# Changes to a minibinder against chorismate dehydratase

Target, chorismate dehydratase from Actinomycetota: MRLGRISYVNMAPVFHRLEYDVEEITGVPTALNRMLLDGQIDVAPISSIEYARNADHLRLLPRLCVSSEGAVDSIQLVTRLPLGRVRSVAVTPESATSVVLTKVLLPGAEIRPFEQDADARLLIGDAALKSAFEDPTPHHDLGRLWLERTGLPMVFAVWAAPEPVVEGLSDLEHALVASVRLARSEPEKLAYEASARYGYPAGFLARYFEKLRYSFGPRERAGLYTFLEMARDVGELHHVPELRFARDLRVPLS

Starting minibinder: SIEWEDLGLEVEDPEIEKELKKIFEKIKKQFGGILSKDSFKQLFNLNKDEYVNGDYTVEEIFAR

Folding the sequences together gives this model.
Amino acid sequence: MRLGRISYVNMAPVFHRLEYDVEEITGVPTALNRMLLDGQIDVAPISSIEYARNADHLRLLPRLCVSSEGAVDSIQLVTRLPLGRVRSVAVTPESATSVVLTKVLLPGAEIRPFEQDADARLLIGDAALKSAFEDPTPHHDLGRLWLERTGLPMVFAVWAAPEPVVEGLSDLEHALVASVRLARSEPEKLAYEASARYGYPAGFLARYFEKLRYSFGPRERAGLYTFLEMARDVGELHHVPELRFARDLRVPLS
Amino acid sequence: SIEWEDLGLEVEDPEIEKELKKIFEKIKKQFGGILSKDSFKQLFNLNKDEYVNGDYTVEEIFAR
Repeated sequence: MRLGRISYVNMAPVFHRLEYDVEEITGVPTALNRMLLDGQIDVAPISSIEYARNADHLRLLPRLCVSSEGAVDSIQLVTRLPLGRVRSVAVTPESATSVVLTKVLLPGAEIRPFEQDADARLLIGDAALKSAFEDPTPHHDLGRLWLERTGLPMVFAVWAAPEPVVEGLSDLEHALVASVRLARSEPEKLAYEASARYGYPAGFLARYFEKLRYSFGPRERAGLYTFLEMARDVGELHHVPELRFARDLRVPLS
Repeated sequence: SIEWEDLGLEVEDPEIEKELKKIFEKIKKQFGGILSKDSFKQLFNLNKDEYVNGDYTVEEIFAR
């Protein structure tokens, strides 16, 4: 089974002690989205907006997403201006969901390529984490802003598989959930190992990992639907799709 | 506000209807002032289907 792995440190808890035979294929969210849709990988975490745009061809793992309820640290709007005065944002192309979230939270702001001057810059992933650690310029965490606006978790990514769904996906989901559970039970070991792999101080990573959530319960599902409606309202999504789980296809009667 | 009747469900088994009403009331209590009617119905149907298919109890759905 070919399993996509987002190259950012936020995947460390999910892969901590994954006990399932997989070929890991590492990439940034946009590359994994393309590979999943092209049939080059069997299952991956993909951005919430890319899932929504392609939902007719994808099934979700029902137990997993990538979310925060509040600050996420890895999605930062960096500006010296008060947010109400921000009229332009330079964005990286690495995560479509982070760009859409920026439009939802700052609907009057013009989105620009990352290389251009703008009132604010959107940093994601490891660049955001490094910037929050090293740069004294004011940072606005988009996970925090989302919670302030909606009272709901922000779902940044979902776990998706293309149709037809491969065999063993339910067993892989079980293994992923068990890996996250183990990571949560040994947060210091997780943080030290991730520190060695990704180059951040272990104390910093321990605090960062406490902010992340991976379960896909009713609160996360409510947050996802709210995000997708707001994405539609700002013109980034044509319609809000019906969510469809892989399990409906996986369990034949015998 | 959305009410049980707005879902348009006809449930023949009274024990199943009782459990589905628990799902409805939990969603309404937590999200009824936040979600649109369409999102409420979609969230309800997603959780209802997991219960009806026998995948999770109501308690397991909301413990996640």

All structures and shifts in binding were predicted by computation, and none was confirmed by measurement.

## F31→Y

Binder F31, in helix 1, lay against target L152, P218, R219 and A222. If it became tyrosine, the prediction ran, the starting design would be roughly matched as a binder.

Y31 kept these contacts except P218, while binder Q42 and Y56 gained hydrogen bonds to target Y225 and R63, respectively. The site apparently tolerated a hydroxyl on the ring. The starting design remained the running best.

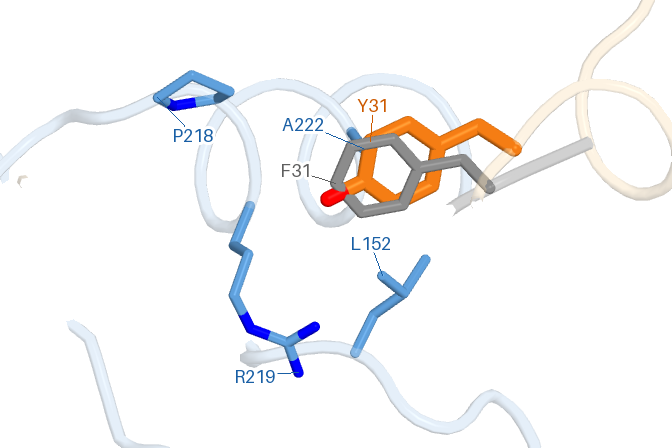
F31→Y beside target L152, P218, R219 and A222, with the old side chain gray, the new one orange and target residues blue. Dashes in these pictures mark polar contacts in a single prediction; the discussion ignores those that don't recur across predictions.

## L35→F

Binder L35, in the loop after helix 1, touched target A222. On evaluation, the phenylalanine variant was predicted to bind far more weakly than the running best.

F35 met target Y225 and T226 instead, and the binder shifted. The ring was probably too bulky for the leucine's place, and the change was dropped.

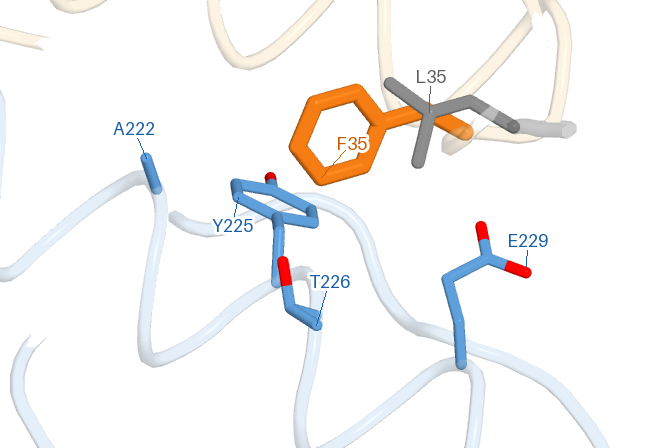
L35→F near target A222, Y225, T226 and E229, with the old binder laid onto the new pose.

## D55→E

Binder loop residue D55 formed a salt bridge with target R247. Against the running best, D55→E was predicted to be stronger.

E55 kept the same partner, so the contacts did not explain the gain, although the longer side chain may have reached the arginine more comfortably. This variant became the running best.

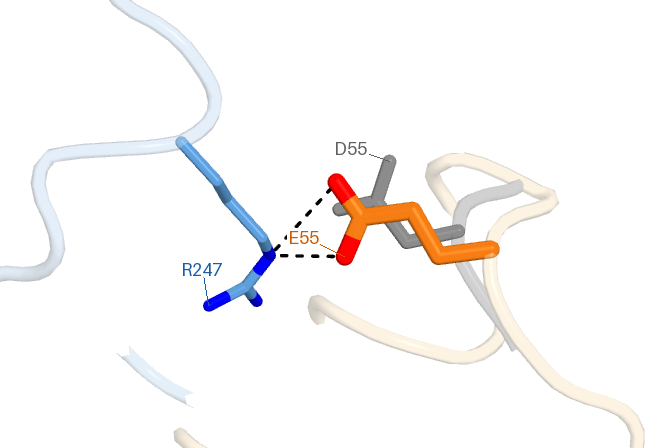
D55→E beside target R247.

## Q42→E + L43→F

In binder helix 2, Q42 rested on target Y225, and L43 on target R221 and A222. In terms of predicted binding, this pair was a large step backward from the running best.

E42 brought a negative charge near target E242, while F43 extended to target P218 and Y225. The binder moved, and its L35 left target A222. Repulsion, crowding or both could have been responsible, and neither change was kept.

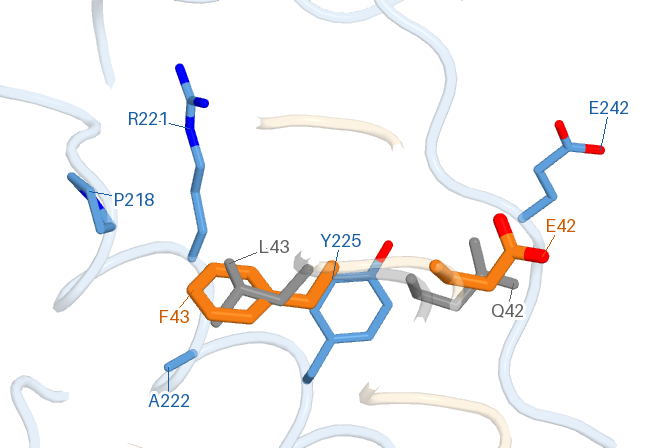
Q42→E + L43→F among target P218, R221, A222, Y225 and E242.

## F31→N + L46→D

Binder F31 covered the patch around target L152 and A222, while L46, in helix 2, touched target Y225, L243 and F245. The variant was expected to bind far less avidly than the running best.

It could not be placed reliably on the target and was discarded. Small polar side chains probably served both nonpolar patches poorly, but their effects could not be separated.

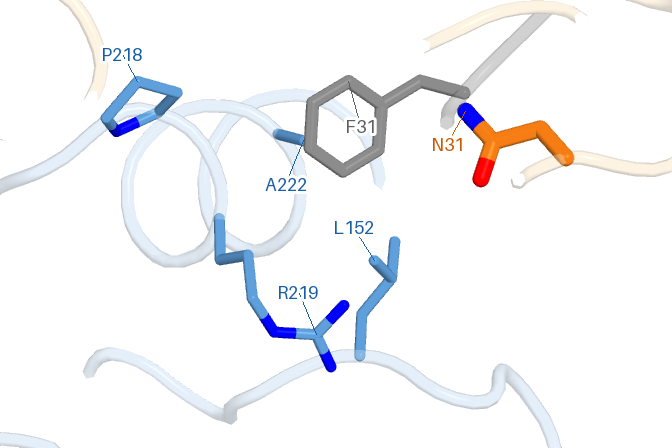
F31→N near target L152, P218, R219 and A222, with the variant laid onto the earlier design's pose.

## L46→K

Here binder L46, lying against target Y225, L243 and F245, became lysine. The predicted outcome was essentially no change in affinity.

K46 still touched target F245, hydrogen-bonded to the backbone of L243 and formed a salt bridge with D248. Its hydrocarbon stem and charged tip may together have made up for the leucine. The running best kept L46.

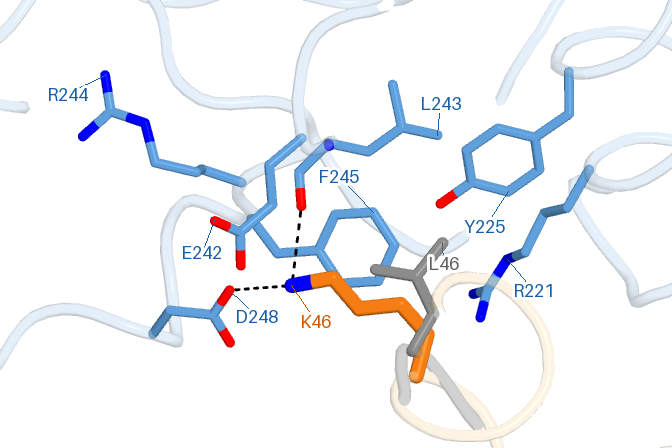
L46→K among target Y225, L243, F245 and D248.

## E55→Q

Binder E55 was paired with target R247. If glutamine replaced it, the running best was predicted to remain the better binder.

Q55 lost the salt bridge and only grazed target P252. Since glutamine is about the size of glutamate, and aspartate had also made the bridge, the missing charge was the likely cause. E55 stayed.

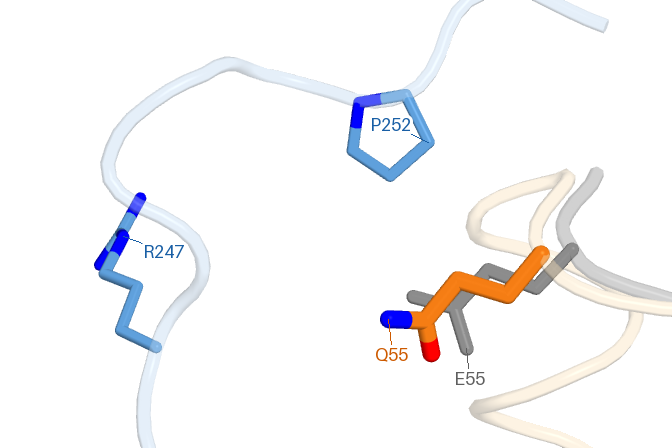
E55→Q near target R247 and P252.

## L46→K + E55→Q

Binder L46 touched target Y225, L243 and F245, and binder E55 bridged to target R247. When evaluated together, these changes gave far weaker predicted binding than the running best.

K46 contacted target L243 and F245 and paired with E242, while Q55 merely brushed target L249, R250 and L253. The loss was larger than with E55→Q alone, suggesting that lysine was less well tolerated without the R247 bridge. Both changes were dropped.

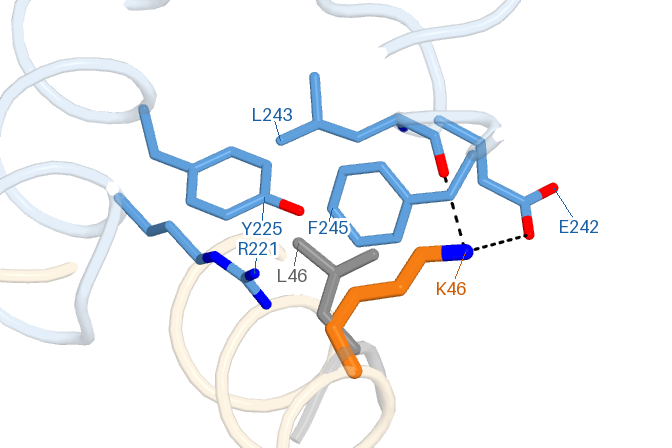
L46→K among target Y225, E242, L243 and F245.

## S39→K + E50→R

In binder helix 2, S39 touched target Y225 and hydrogen-bonded to target E229, while E50 formed a salt bridge with target R221. This variant was expected to bind much less avidly than the running best.

No dependable bound arrangement emerged, and the pair was rejected. Lysine may have been too long to replace the serine, and arginine would have faced a like charge.

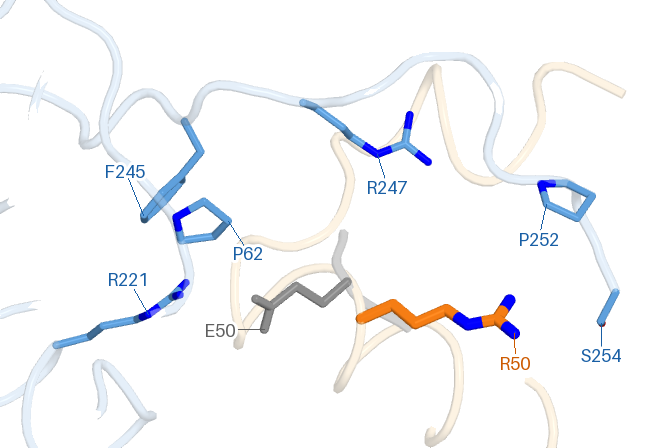
E50→R near target R221, F245 and R247.

## F31→R + L35→F

Binder F31 and L35 both touched target A222, with F31 also reaching target L152, P218 and R219. For modelled binding, changing both was a long step back from the running best.

R31 hydrogen-bonded to the backbone of target T150, and F35 met target Y225 and T226. The binder shifted, separating its I34, L46 and F62 from target L152, Y225 and P218, respectively. Because L35→F alone had been very costly, the arginine's share was uncertain. Neither change was kept.

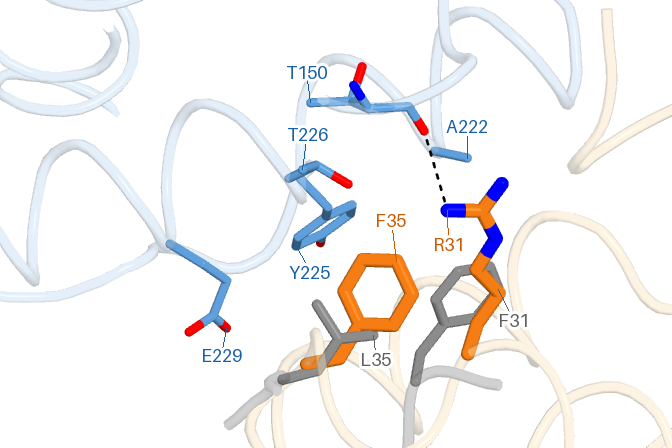
F31→R + L35→F near target T150, A222, Y225 and T226, with the old binder laid onto the new pose.

## L43→A + Y56→K

Binder L43 sat against target R221 and A222, whereas binder loop residue Y56 only skimmed target R63. Compared with the running best, the variant was computed to be far weaker.

Its position on the target was uncertain, and it was set aside. Alanine may have left a gap, and lysine may have repelled target R63, but neither effect was isolated.

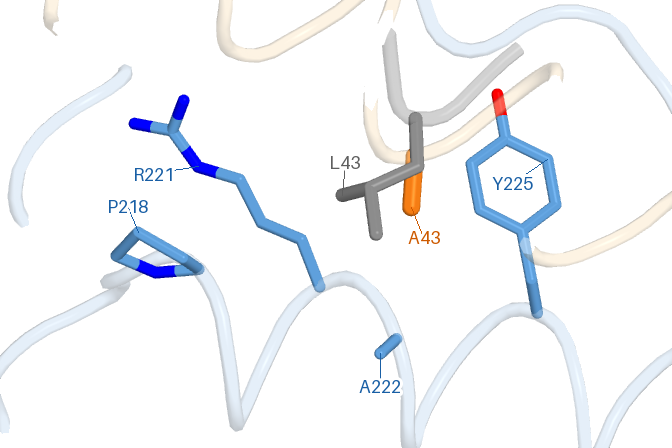
L43→A among target P218, R221, A222 and Y225.

## Q42→Y + L46→W

Binder Q42 and L46 shared target Y225, and L46 also touched target L243 and F245. The predicted outcome was a loss of affinity.

Y42 additionally reached target P241 and E242, and W46 reached target F216 and R221. Meanwhile, binder L35 moved from target A222 to Y225 and T226. The larger rings may have added contact at the expense of fit elsewhere. The running best stood.

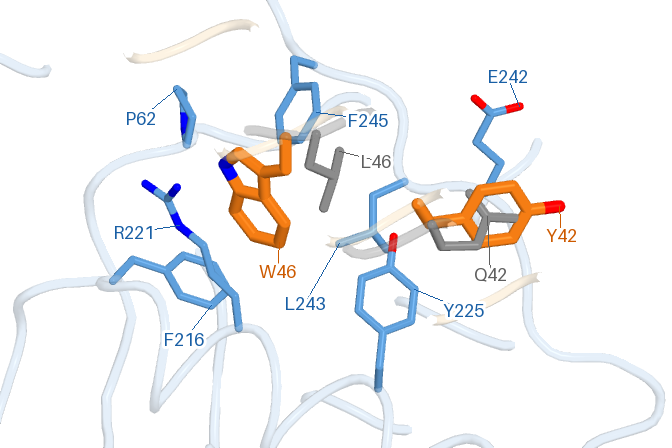
Q42→Y + L46→W among target F216, R221, Y225, E242, L243 and F245.

## L43→H + F62→I

Binder L43 touched target R221 and A222, and F62, in binder helix 3, leaned on target P218. If both changes went ahead, the running best was predicted to be by far the better binder.

The variant had no credible placement and was dropped. A polar ring may have suited the leucine's site poorly, or isoleucine may have fallen short of the proline.

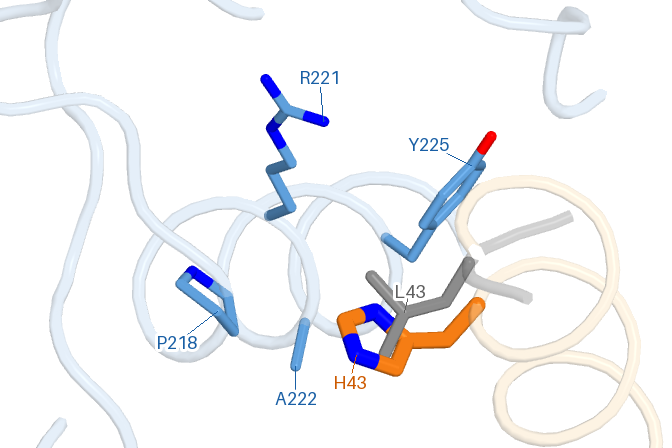
L43→H among target P218, R221, A222 and Y225.

## F31→L

Binder F31 spanned target L152, P218, R219 and A222. Once evaluated, the leucine variant was predicted to bind more weakly than the running best.

L31 made only glancing contact with target L152 and A222, and the binder shifted. Since tyrosine had been tolerated, the patch seemed to need a broad ring more than hydrophobicity alone. F31 stayed.

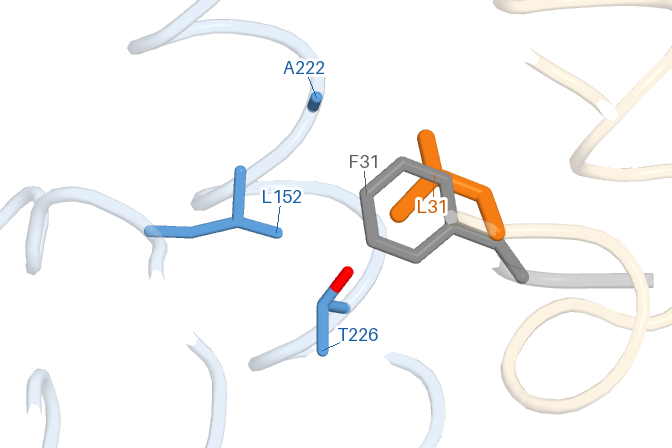
F31→L near target L152, A222 and T226, with the old binder laid onto the new pose.

## L43→F

Binder L43, against target R221 and A222, was now changed alone. Relative to the running best, predicted binding was far weaker.

F43 kept those neighbors and added target P218 and Y225, so the contacts did not explain the loss. A rigid ring may have fitted poorly against the target helix. This change could have sufficed for the earlier loss with Q42→E, and it was rejected.

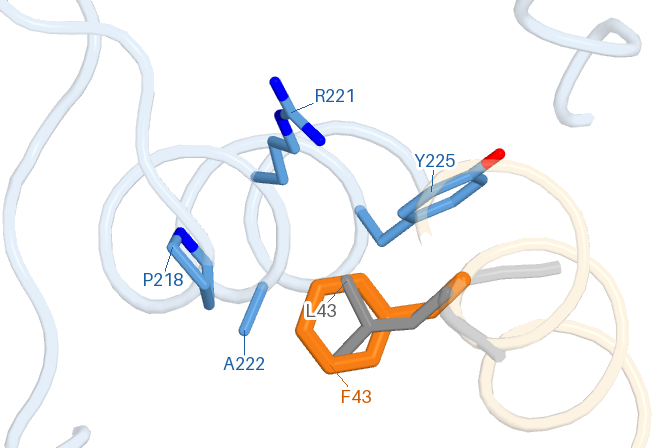
L43→F among target P218, R221, A222 and Y225.

## E50→R

Binder E50 formed a salt bridge with target R221. In terms of predicted binding, reversing its charge was a major step backward from the running best.

No reliable complex was obtained, probably because repulsion replaced attraction. The earlier loss with S39→K therefore said little about that serine. E50 was retained.

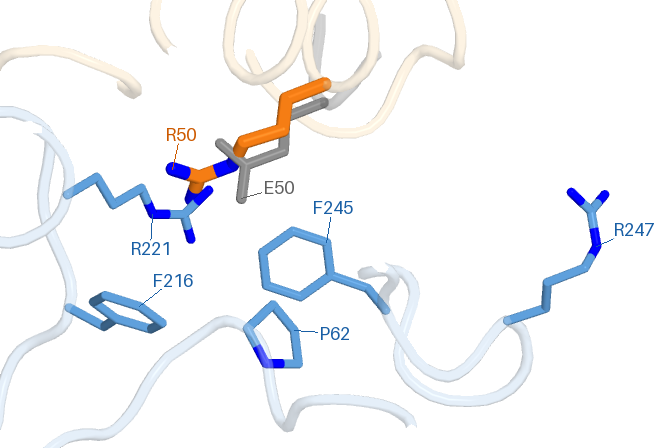
E50→R near target F216, R221, F245 and R247.

## R64→I

The binder's terminal R64 lay near the like charge of target R221. The isoleucine variant was expected to bind about as well as the running best.

I64 touched target R63, S215 and G217, and binder E50 gained a salt bridge with target R63. These contacts did not explain the unchanged result, though a mobile chain end may have contributed little either way. R64 stayed.

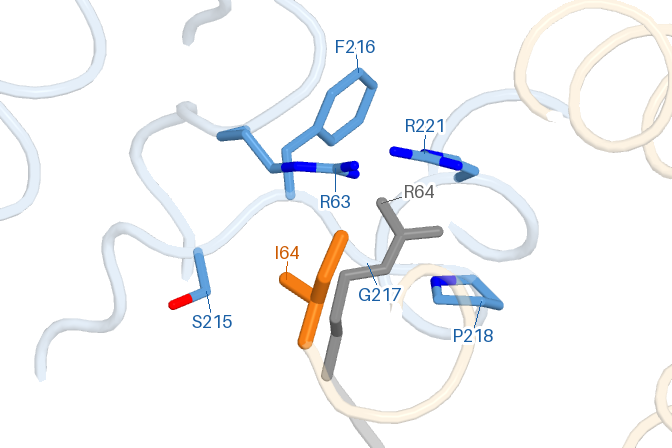
R64→I near target R63, S215, G217 and R221.

## I27→M + N47→L

Binder I27, in helix 1, had no persistent target contact, and N47, in helix 2, lightly brushed target P218 and R221. The predicted outcome was a gain of affinity.

L47 settled against target P218, while M27 still lacked a lasting partner. Nonpolar contact with the proline ring was a plausible reason, but an effect of methionine within the binder could not be excluded. Both changes entered the running best.

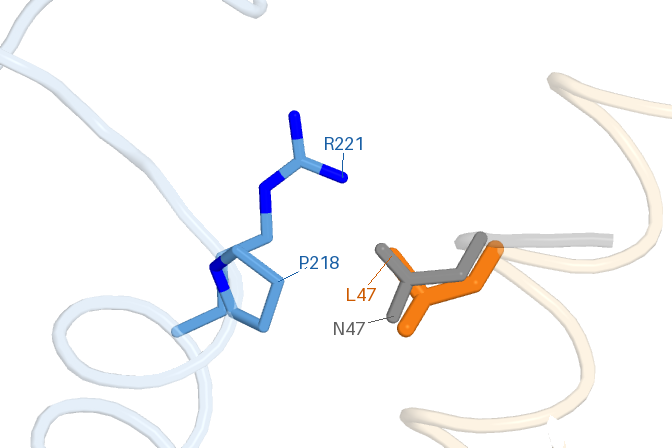
N47→L beside target P218 and R221.

## I27→M + N47→L + D55→E

Best design overall: SIEWEDLGLEVEDPEIEKELKKIFEKMKKQFGGILSKDSFKQLFNLLKDEYVNGEYTVEEIFAR

This design was predicted to bind far better than the start, and its interface was modelled with confidence. Binder E55 now lay against target R250 rather than R247, so its earlier salt bridge was not a fixed feature. Nearby, binder N53 made a backbone hydrogen bond with target R250, and binder Y56 touched target V251.

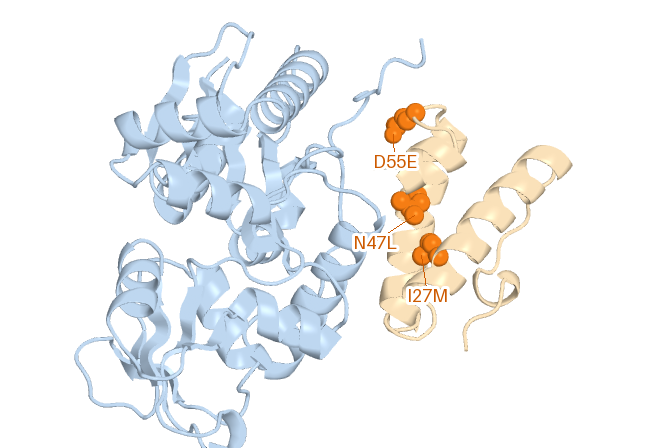
The final complex, with the target pale blue, the binder pale orange and the side chains of I27→M + N47→L + D55→E as orange spheres.

## What the predictions favored

The predictions favored well-fitted nonpolar side chains along the target helix bearing P218, A222 and Y225. On the binder, that meant an aromatic ring at 31 and leucines at 35 and 43. Leucine at 47 was also favored, though tested only with methionine at 27. Position 46 accepted leucine or, with E55 present, lysine.

Around this core, the target's arginines suited acidic binder residues: glutamate at 50, facing target R221, and glutamate ahead of aspartate or glutamine at 55. Binder S36 and S39 hydrogen-bonded to target E229, but neither was tested alone.

The binder changes to avoid were phenylalanine at 35 or 43, leucine at 31, large rings at 42 and 46 together, charge reversal at 50 and loss of charge at 55.